# Substitutions in a nanobody against a bacterial four helix bundle protein

The target was a four helix bundle protein from bacteria: MDHKTLTTWTTAMELTRSIYSITQTFPKQEQYGITRQARRAAVYVPSNIAEGCARKSDKELSHFIHIALGSLAELETLILISYDLGYIEQTTPTELKITRLRKLLLGLRK

The starting nanobody, numbered sequentially rather than by an antibody scheme, was: QGQLVESGGGLVQPGGSLRLSCADAGDLFAINSMAWYRQAPGKERELVARIRVDGRTFYADFVKGRFTISRDNAKSTLYLQMNSLKPEDTAMYYCARIESDSDGVQTFYWGQGTRVTVSA

Predicted complex (target, then binder):
């Protein structure tokens, strides 16, 4: 399965780009803290989608989709923490993207 | 558009006070978060204080308790009350308007800065 043709994967790539842009304005002291953690969690989502798509079985695909869902939940938590610390102004645009991507990931797992 | 114009900087003795102002000529002030940043010679620009549209404030660790950020949406003006000033507060102070687009991406619009010098 070519993951580059999946809406789920392209949506995950768009979310990842947004996280890099959002975290550019985080304080320098977070460079190896929440900035790094948020970027890593964001990258893991499309990466695990791609890996699942490259596997031979539906069971392996489902496994990697489950890992992607976990990374997405971590990212959501880090965004909420960032808002509470005053690093970002609002969570709604990012939460809407996360909610859509979660639904797409659940659809792929079926 | 709307240019941000800082004022109120100057020379002050240690322990003194200054009140910085930032006027925003445009109509984007009331709907956006505002912040004060500073840059000392040879250092990177750093957050001093931020105030969200809902009035919630955030302060860098080094200024908590000494500085107070506030905003007056009717006058489109941001303030920084700086008390108990120290020589290490010497820097150029910049006002910023922080605009967030529909994707949550933030863009900073900067003023030209006002200089604060704290020395005996």
């Amino acid at each position: 399965m070519d993951h580059k043709t999946l809406t789920t994967w392209t949506t995950a790539m768009e979310l990842t780009r947004s996280i890099y842009s959002i975290t550019q304005t985080f304080p320098k002291q977070e460079q190896y803290g929440i900035t790094r953690q948020a970027r890593r969690a964001a990258v893991y989502v499309p990466s695990n989608i791609a890996e699942g798509c490259a596997r031979k079985s539906d069971k392996e695909l489902s496994h990697f989709i489950h890992i992607a869902l976990g990374s997405l939940a971590e990212l959501e938590t880090l965004i909420l923490i960032s808002y509470d610390l005053g690093y970002i102004e609002q969570t709604t645009p990012t939460e809407l993207k996360i909610t859509r991507l979660r639904k797409l990931l659940l659809g792929l797992r079926k | 558009q709307g240019q941000l114009v800082e004022s109120g900087g100057g020379l002050v003795q240690p322990g003194g006070s200054l009140r910085l102002s930032c006027a925003d000529a445009g109509d984007l002030f009331a709907i956006n978060s505002m912040a004060w940043y500073r840059q000392a010679p040879g250092k990177e620009r750093e957050l001093v204080a931020r105030i969200r549209v809902d009035g919630r404030t955030f302060y860098a660790d080094f200024v908590k308790g000494r500085f107070t950020i506030s905003r007056d949406n009717a006058k489109s003006t941001l303030y920084l009350q700086m008390n108990s000033l120290k020589p290490e507060d010497t820097a150029m102070y910049y006002c910023a308007r922080i605009e967030s687009d529909s994707d949550g991406v933030q863009t900073f619009y900067w003023g030209q800065g006002t200089r604060v010098t704290v020395s005996a």

All structures and effects on binding described here were predicted by computer, and none was measured in a laboratory.

## Candidate 1: N32S/F58N

The binder received N32S/F58N, and the predicted outcome was a large decline in binding. In CDR1, N32 had made no consistent contact, whereas F58 in CDR2 had rested against target L85 and G86. The variant could not be placed reliably on the target. Exchanging an aromatic ring for a small polar amide was the likelier cause, although the pairing left that open. The starting design remained the current lead.

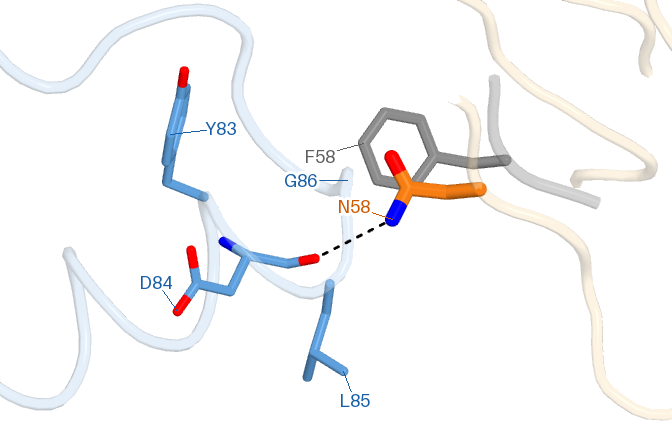
F58N is shown with target Y83, D84, L85 and G86, with the old side chain in gray, the new one in orange and target residues in blue. Only one of the repeated predictions is pictured each time, with dashes for its possible hydrogen bonds; the description keeps to bonds found in a majority of the models.

## Candidate 2: F108I

Predicted binding after F108I was weaker, and the substitution was dropped. The binder's F108, in CDR3, had lain against T25 on a target helix, and no dependable complex emerged with isoleucine there. Both side chains are hydrophobic, so the ring's reach or flat shape may have mattered.

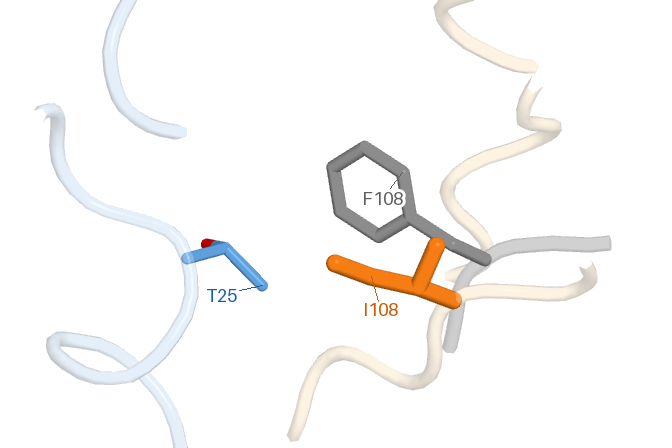
F108I is shown beside target T25.

## Candidate 3: Q106I

When the binder carried Q106I, its computed affinity fell sharply, so glutamine stayed. In CDR3, Q106 had formed hydrogen bonds with target T25 and the backbone of target E89. An isoleucine side chain cannot make such bonds, a plausible reason why the variant had no well-defined position on the target.

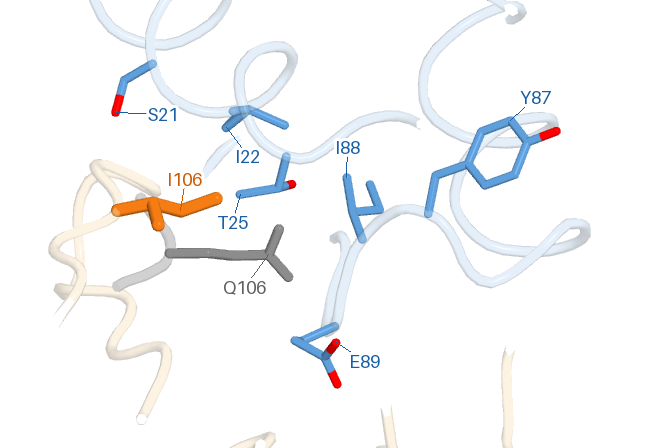
Q106I is shown among target S21, I22, T25, Y87, I88 and E89.

## Candidate 4: S33A

Next to the current lead, the S33A variant was predicted to bind about equally well, and it was not adopted. Alanine at this CDR1 position still touched target E89 but gave up serine's hydrogen bond to it. Elsewhere, binder Q106 gained contact with target I88 and lost its bond to T25, while binder R52 lost a hydrogen bond to target Y83. The serine hydroxyl appeared dispensable.

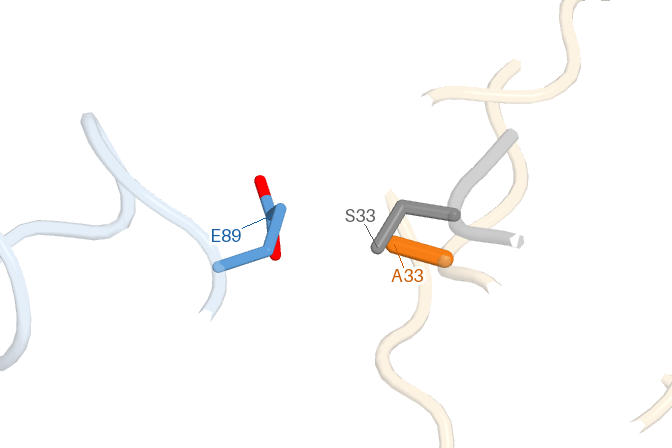
S33A is shown next to target E89.

## Candidate 5: F58Y

Following F58Y, modelled affinity decreased relative to the current lead, which was retained. Tyrosine added only a hydroxyl to the ring that had covered target L85 and G86, yet the binding arrangement became uncertain. The site may have lacked room or a bonding partner for that polar group.

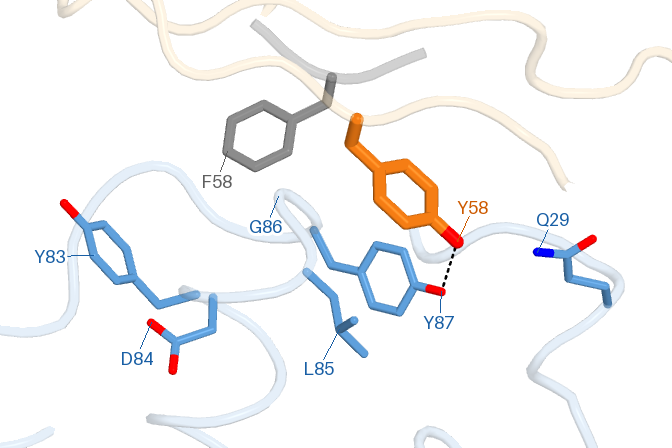
F58Y is shown with target Q29 and Y83 through Y87.

## Candidate 6: R50F/R56K

With R50F/R56K, the binder's predicted hold on the target loosened greatly, and the pair was discarded. In CDR2, R50 had formed a salt bridge with target E89 and hydrogen bonds to the target backbone at G86 and Y87. Binder R56 had bonded to the backbone of target D84. Lysine preserved a positive charge, but phenylalanine put a bulky nonpolar ring among polar partners. Without a trustworthy structure or separate variants, their effects could not be told apart.

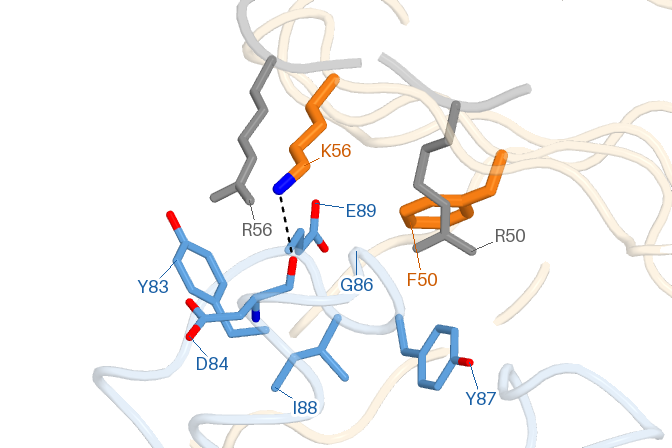
R50F and R56K are shown with target Y83, D84 and G86 through E89.

## Candidate 7: S33M/D103E

The substitutions S33M/D103E were made, and the computed result was a steep decline in binding. Binder S33 had bonded to target E89, and D103 in CDR3 had formed a salt bridge with target K97. The new contacts could not be established. Methionine may have crowded E89, or the longer glutamate may have misaligned the charge pair. Neither was kept.

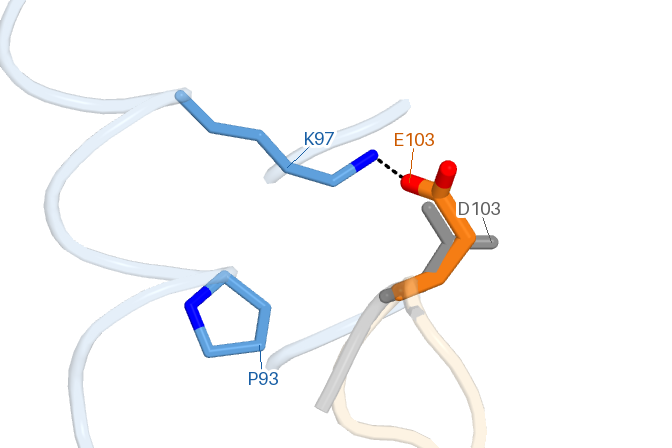
D103E is shown near target P93 and K97.

## Candidate 8: F58N/S100N

Binding after F58N/S100N was predicted to be weaker, leaving the current lead in place. The binder again lost the ring that met target L85 and G86, this time along with the CDR3 serine that lay against target Q90. No clear bound arrangement resulted, and the contribution of S100N remained unknown.

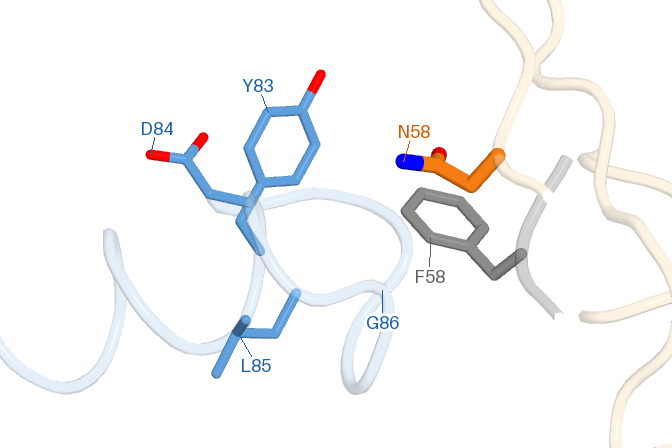
F58N is shown alongside target Y83 through G86.

## Candidate 9: R50S/S100T

Once the binder carried R50S/S100T, its predicted affinity rose greatly, and this variant became the current lead. Binder S50 made a hydrogen bond to target E89, replacing arginine's salt bridge and its bonds to the target backbone at G86 and Y87. Binder T100 maintained the contact with target Q90.

Nearby, the binder's framework residue L47 settled against target G86, and binder R56 moved its hydrogen bond from the backbone of target D84 to Y83. Hydrogen bonds from binder S33 to target E89 and from binder R52 to the target Y83 side chain disappeared. A small polar residue at position 50 may have let the target loop sit more snugly than arginine or phenylalanine allowed, but the gain belonged to the pair of substitutions.

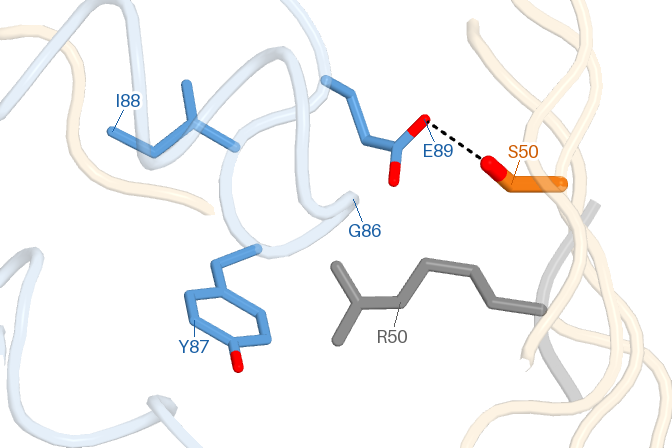
R50S is shown with target G86, Y87, I88 and E89.

## Candidate 10: G104K

Compared with the current lead, now carrying R50S/S100T, the G104K variant was modelled to bind far worse and was set aside. In CDR3, G104 had only grazed target I22, P93 and T94, yet with lysine the binder found no convincing placement. Glycine may have been needed to fit a narrow space or to permit a particular backbone turn.

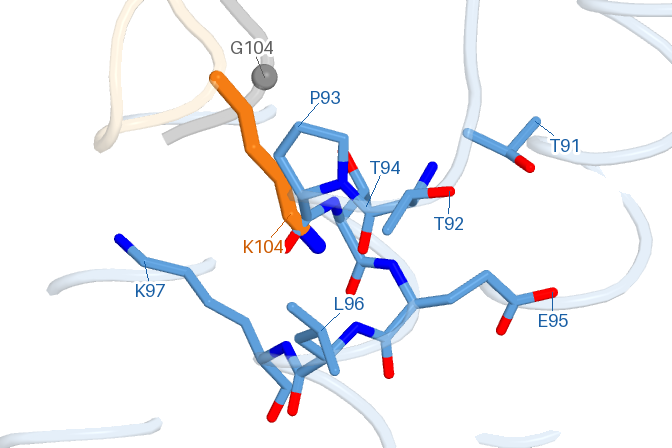
G104K is shown near target T91 through K97, with the variant superimposed on the earlier design's pose.

## Candidate 11: V105K

Expected affinity following V105K decreased against the current lead, so valine was retained. Both side chains at this CDR3 position lay against target S21, and the contacts did not explain the loss. One possibility was the cost of partly shielding lysine's charge from water.

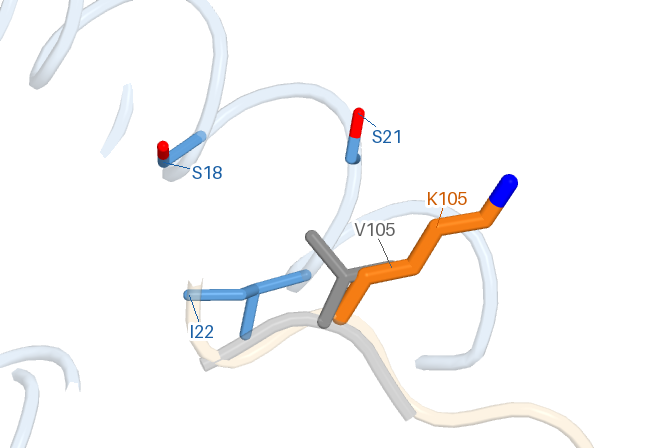
V105K is shown beside target S18, S21 and I22.

## Candidate 12: R56P

With R56P, the binder's modelled hold tightened, and the substitution joined the current lead. Arginine had leaned on target Y83 and hydrogen-bonded to it, whereas proline hardly reached it. Reduced contact offered no explanation for a gain. Because proline restricts backbone motion, it may have steadied CDR2 in a shape suited to the target.

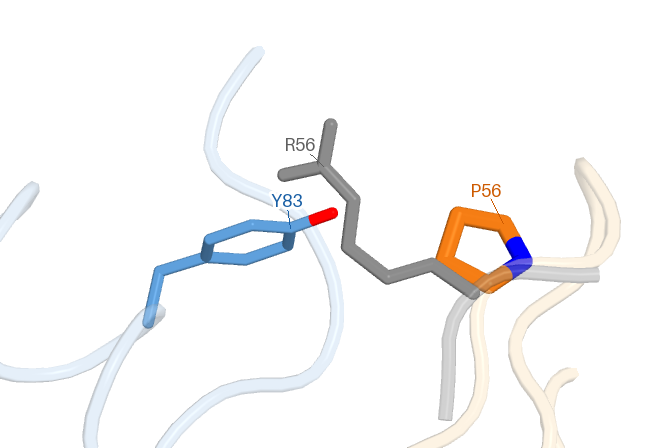
R56P is shown next to target Y83.

## Candidate 13: I31T

The binder next received I31T, and the predicted outcome was an improvement in binding, so it was carried forward with R50S, R56P and S100T. Neither residue at this CDR1 position made lasting contact with the target. Elsewhere, the binder's framework E44 gained a hydrogen bond to the backbone of target K28. The effect was presumably indirect, by a route the contacts did not reveal.

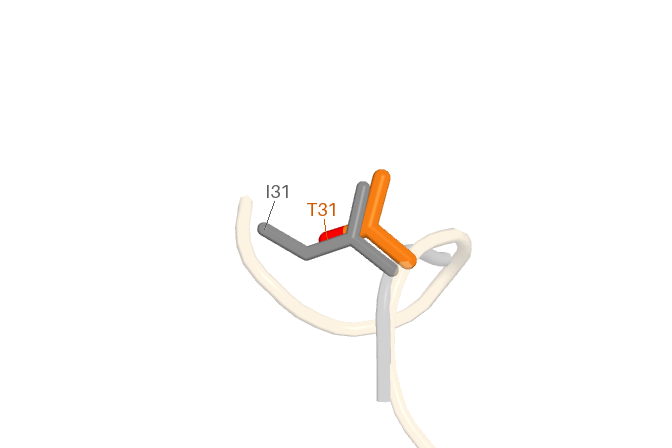
I31T is shown with no target residue near enough to be drawn.

## Candidate 14: F58N

Computed binding after F58N alone was much weaker, and the current lead stood. Where phenylalanine had pressed against target L85 and G86, asparagine merely brushed the stretch from Y83 to G86. Binder R52 gained a hydrogen bond to the backbone of target E89, but the bonds from binder E44 to target K28 and binder S50 to target E89 were lost. This isolated F58N as harmful in the current lead and suggested that the ring helped seat the wider interface.

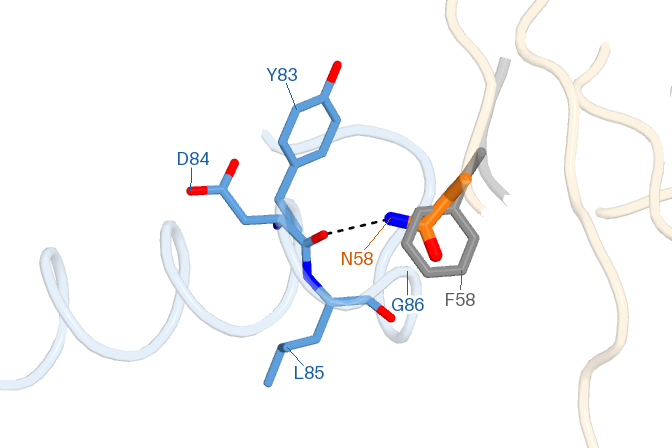
F58N is shown with target Y83, D84, L85 and G86.

## Candidate 15: F58M

When the binder carried F58M, its expected affinity fell steeply, and phenylalanine was kept. Methionine still lay against target L85 and G86. However, binder L47 lost contact with G86, and binder E44 and S50 lost their hydrogen bonds to target K28 and E89, respectively. A flexible hydrophobic chain apparently could not support the surrounding contacts as the rigid ring had.

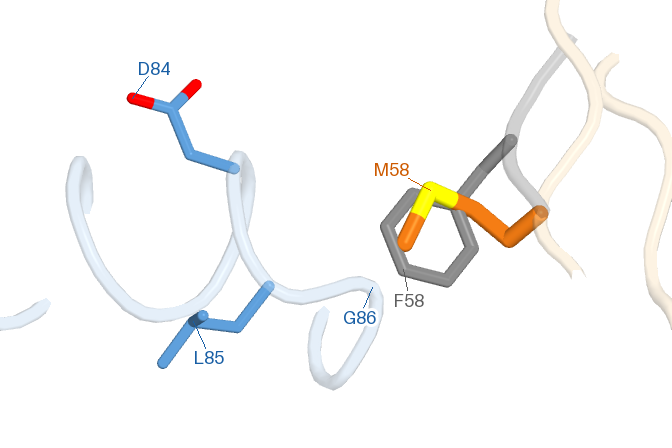
F58M is shown beside target D84, L85 and G86.

## Candidate 16: V53E

Next to the current lead, the V53E variant was predicted to bind much worse and was not taken up. Old and new side chains at this CDR2 position both only skimmed target Q90. Binder E44 traded its backbone bond with target K28 for a salt bridge, binder R52 gained a bond to the backbone of target E89, and binder L47 left target G86. These mixed changes did not clearly explain the loss, though added negative charge may have been unfavorable near a target loop bearing E89.

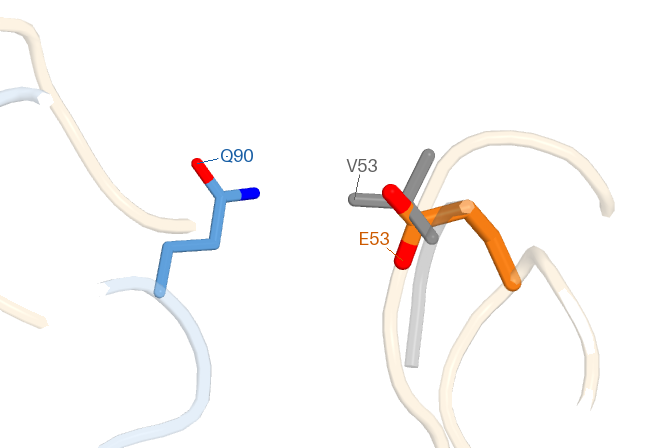
V53E is shown near target Q90.

## Candidate 17: R52W

Following R52W, computed affinity decreased greatly from that of the current lead, so arginine stayed. In CDR2, R52 had formed a salt bridge with target E89, bonded to the target backbone at Y83 and I88, and rested against Y83 and E89. The tryptophan variant yielded no reliable complex, probably because a bulky neutral ring could not reproduce that charged network.

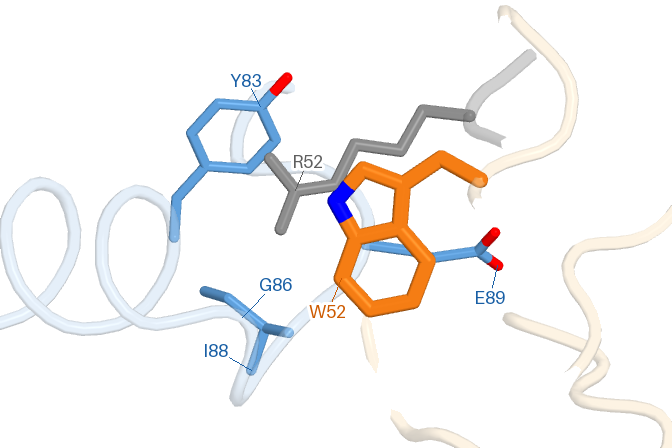
R52W is shown among target Y83, G86, I88 and E89.

## Candidate 18: I98L/T100R

With I98L/T100R, the binder's predicted hold loosened greatly, and neither substitution was kept. In CDR3, I98 had contacted target E89, and T100 had contacted target Q90. The variant sat differently on the target: L98 met target G86 and Y87, while R100 bonded to the G86 backbone and formed a salt bridge with E89. Attractive new contacts apparently did not make up for leaving the earlier arrangement, and neither substitution could be blamed alone.

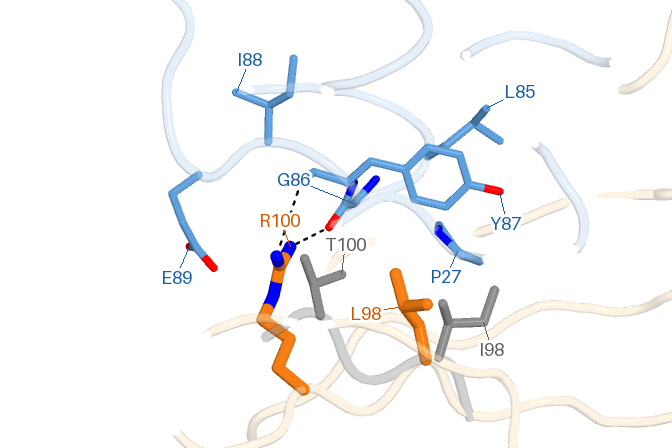
I98L and T100R are shown with target P27 and L85 through E89, with the old binder superimposed on the new pose.

## The resulting design: I31T/R50S/R56P/S100T

The best design overall was candidate 13, which had a confidently modelled interface and was predicted to bind far better than the starting nanobody.

Its sequence was: QGQLVESGGGLVQPGGSLRLSCADAGDLFATNSMAWYRQAPGKERELVASIRVDGPTFYADFVKGRFTISRDNAKSTLYLQMNSLKPEDTAMYYCARIETDSDGVQTFYWGQGTRVTVSA

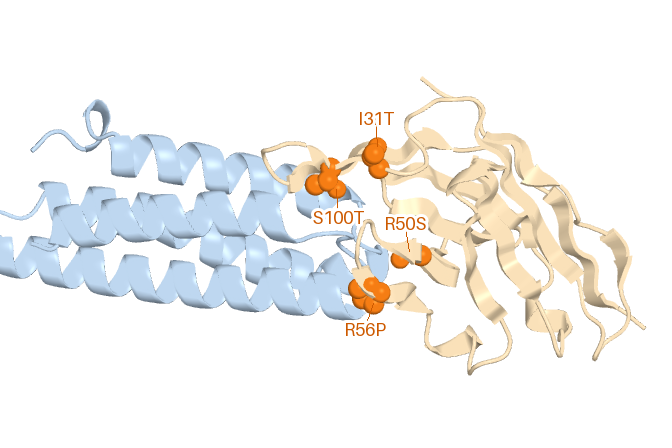
The whole final complex is shown with the target in pale blue, the binder in pale orange and the side chains changed by I31T/R50S/R56P/S100T as orange spheres.

## What the predictions favored against this target

The modelled interface centered on the target stretch from Y83 to Q90, especially E89. The predictions favored arginine at binder position 52, pairing with E89 and bonding to the neighboring backbone, and phenylalanine at 58 over target L85 and G86. Serine at 50 and threonine at 100 were favored together, meeting target E89 and Q90. Binder L47, I98 and a small residue at 33, either serine or alanine, completed this patch.

Along CDR3, the predictions favored glutamine at 106 for hydrogen bonds to the target backbone, phenylalanine at 108 against target T25, valine at 105 against target S21, and glycine at 104. Binder D103 retained its salt bridge with target K97. Proline at 56 and threonine at 31 helped despite little or no direct contact.

The predictions argued against asparagine, methionine or even tyrosine at binder position 58, tryptophan at 52, isoleucine at 106 or 108, glutamate at 53, and lysine at 104 or 105. Phenylalanine at 50, methionine at 33 and arginine at 100 also looked best avoided, although each was seen only alongside another substitution.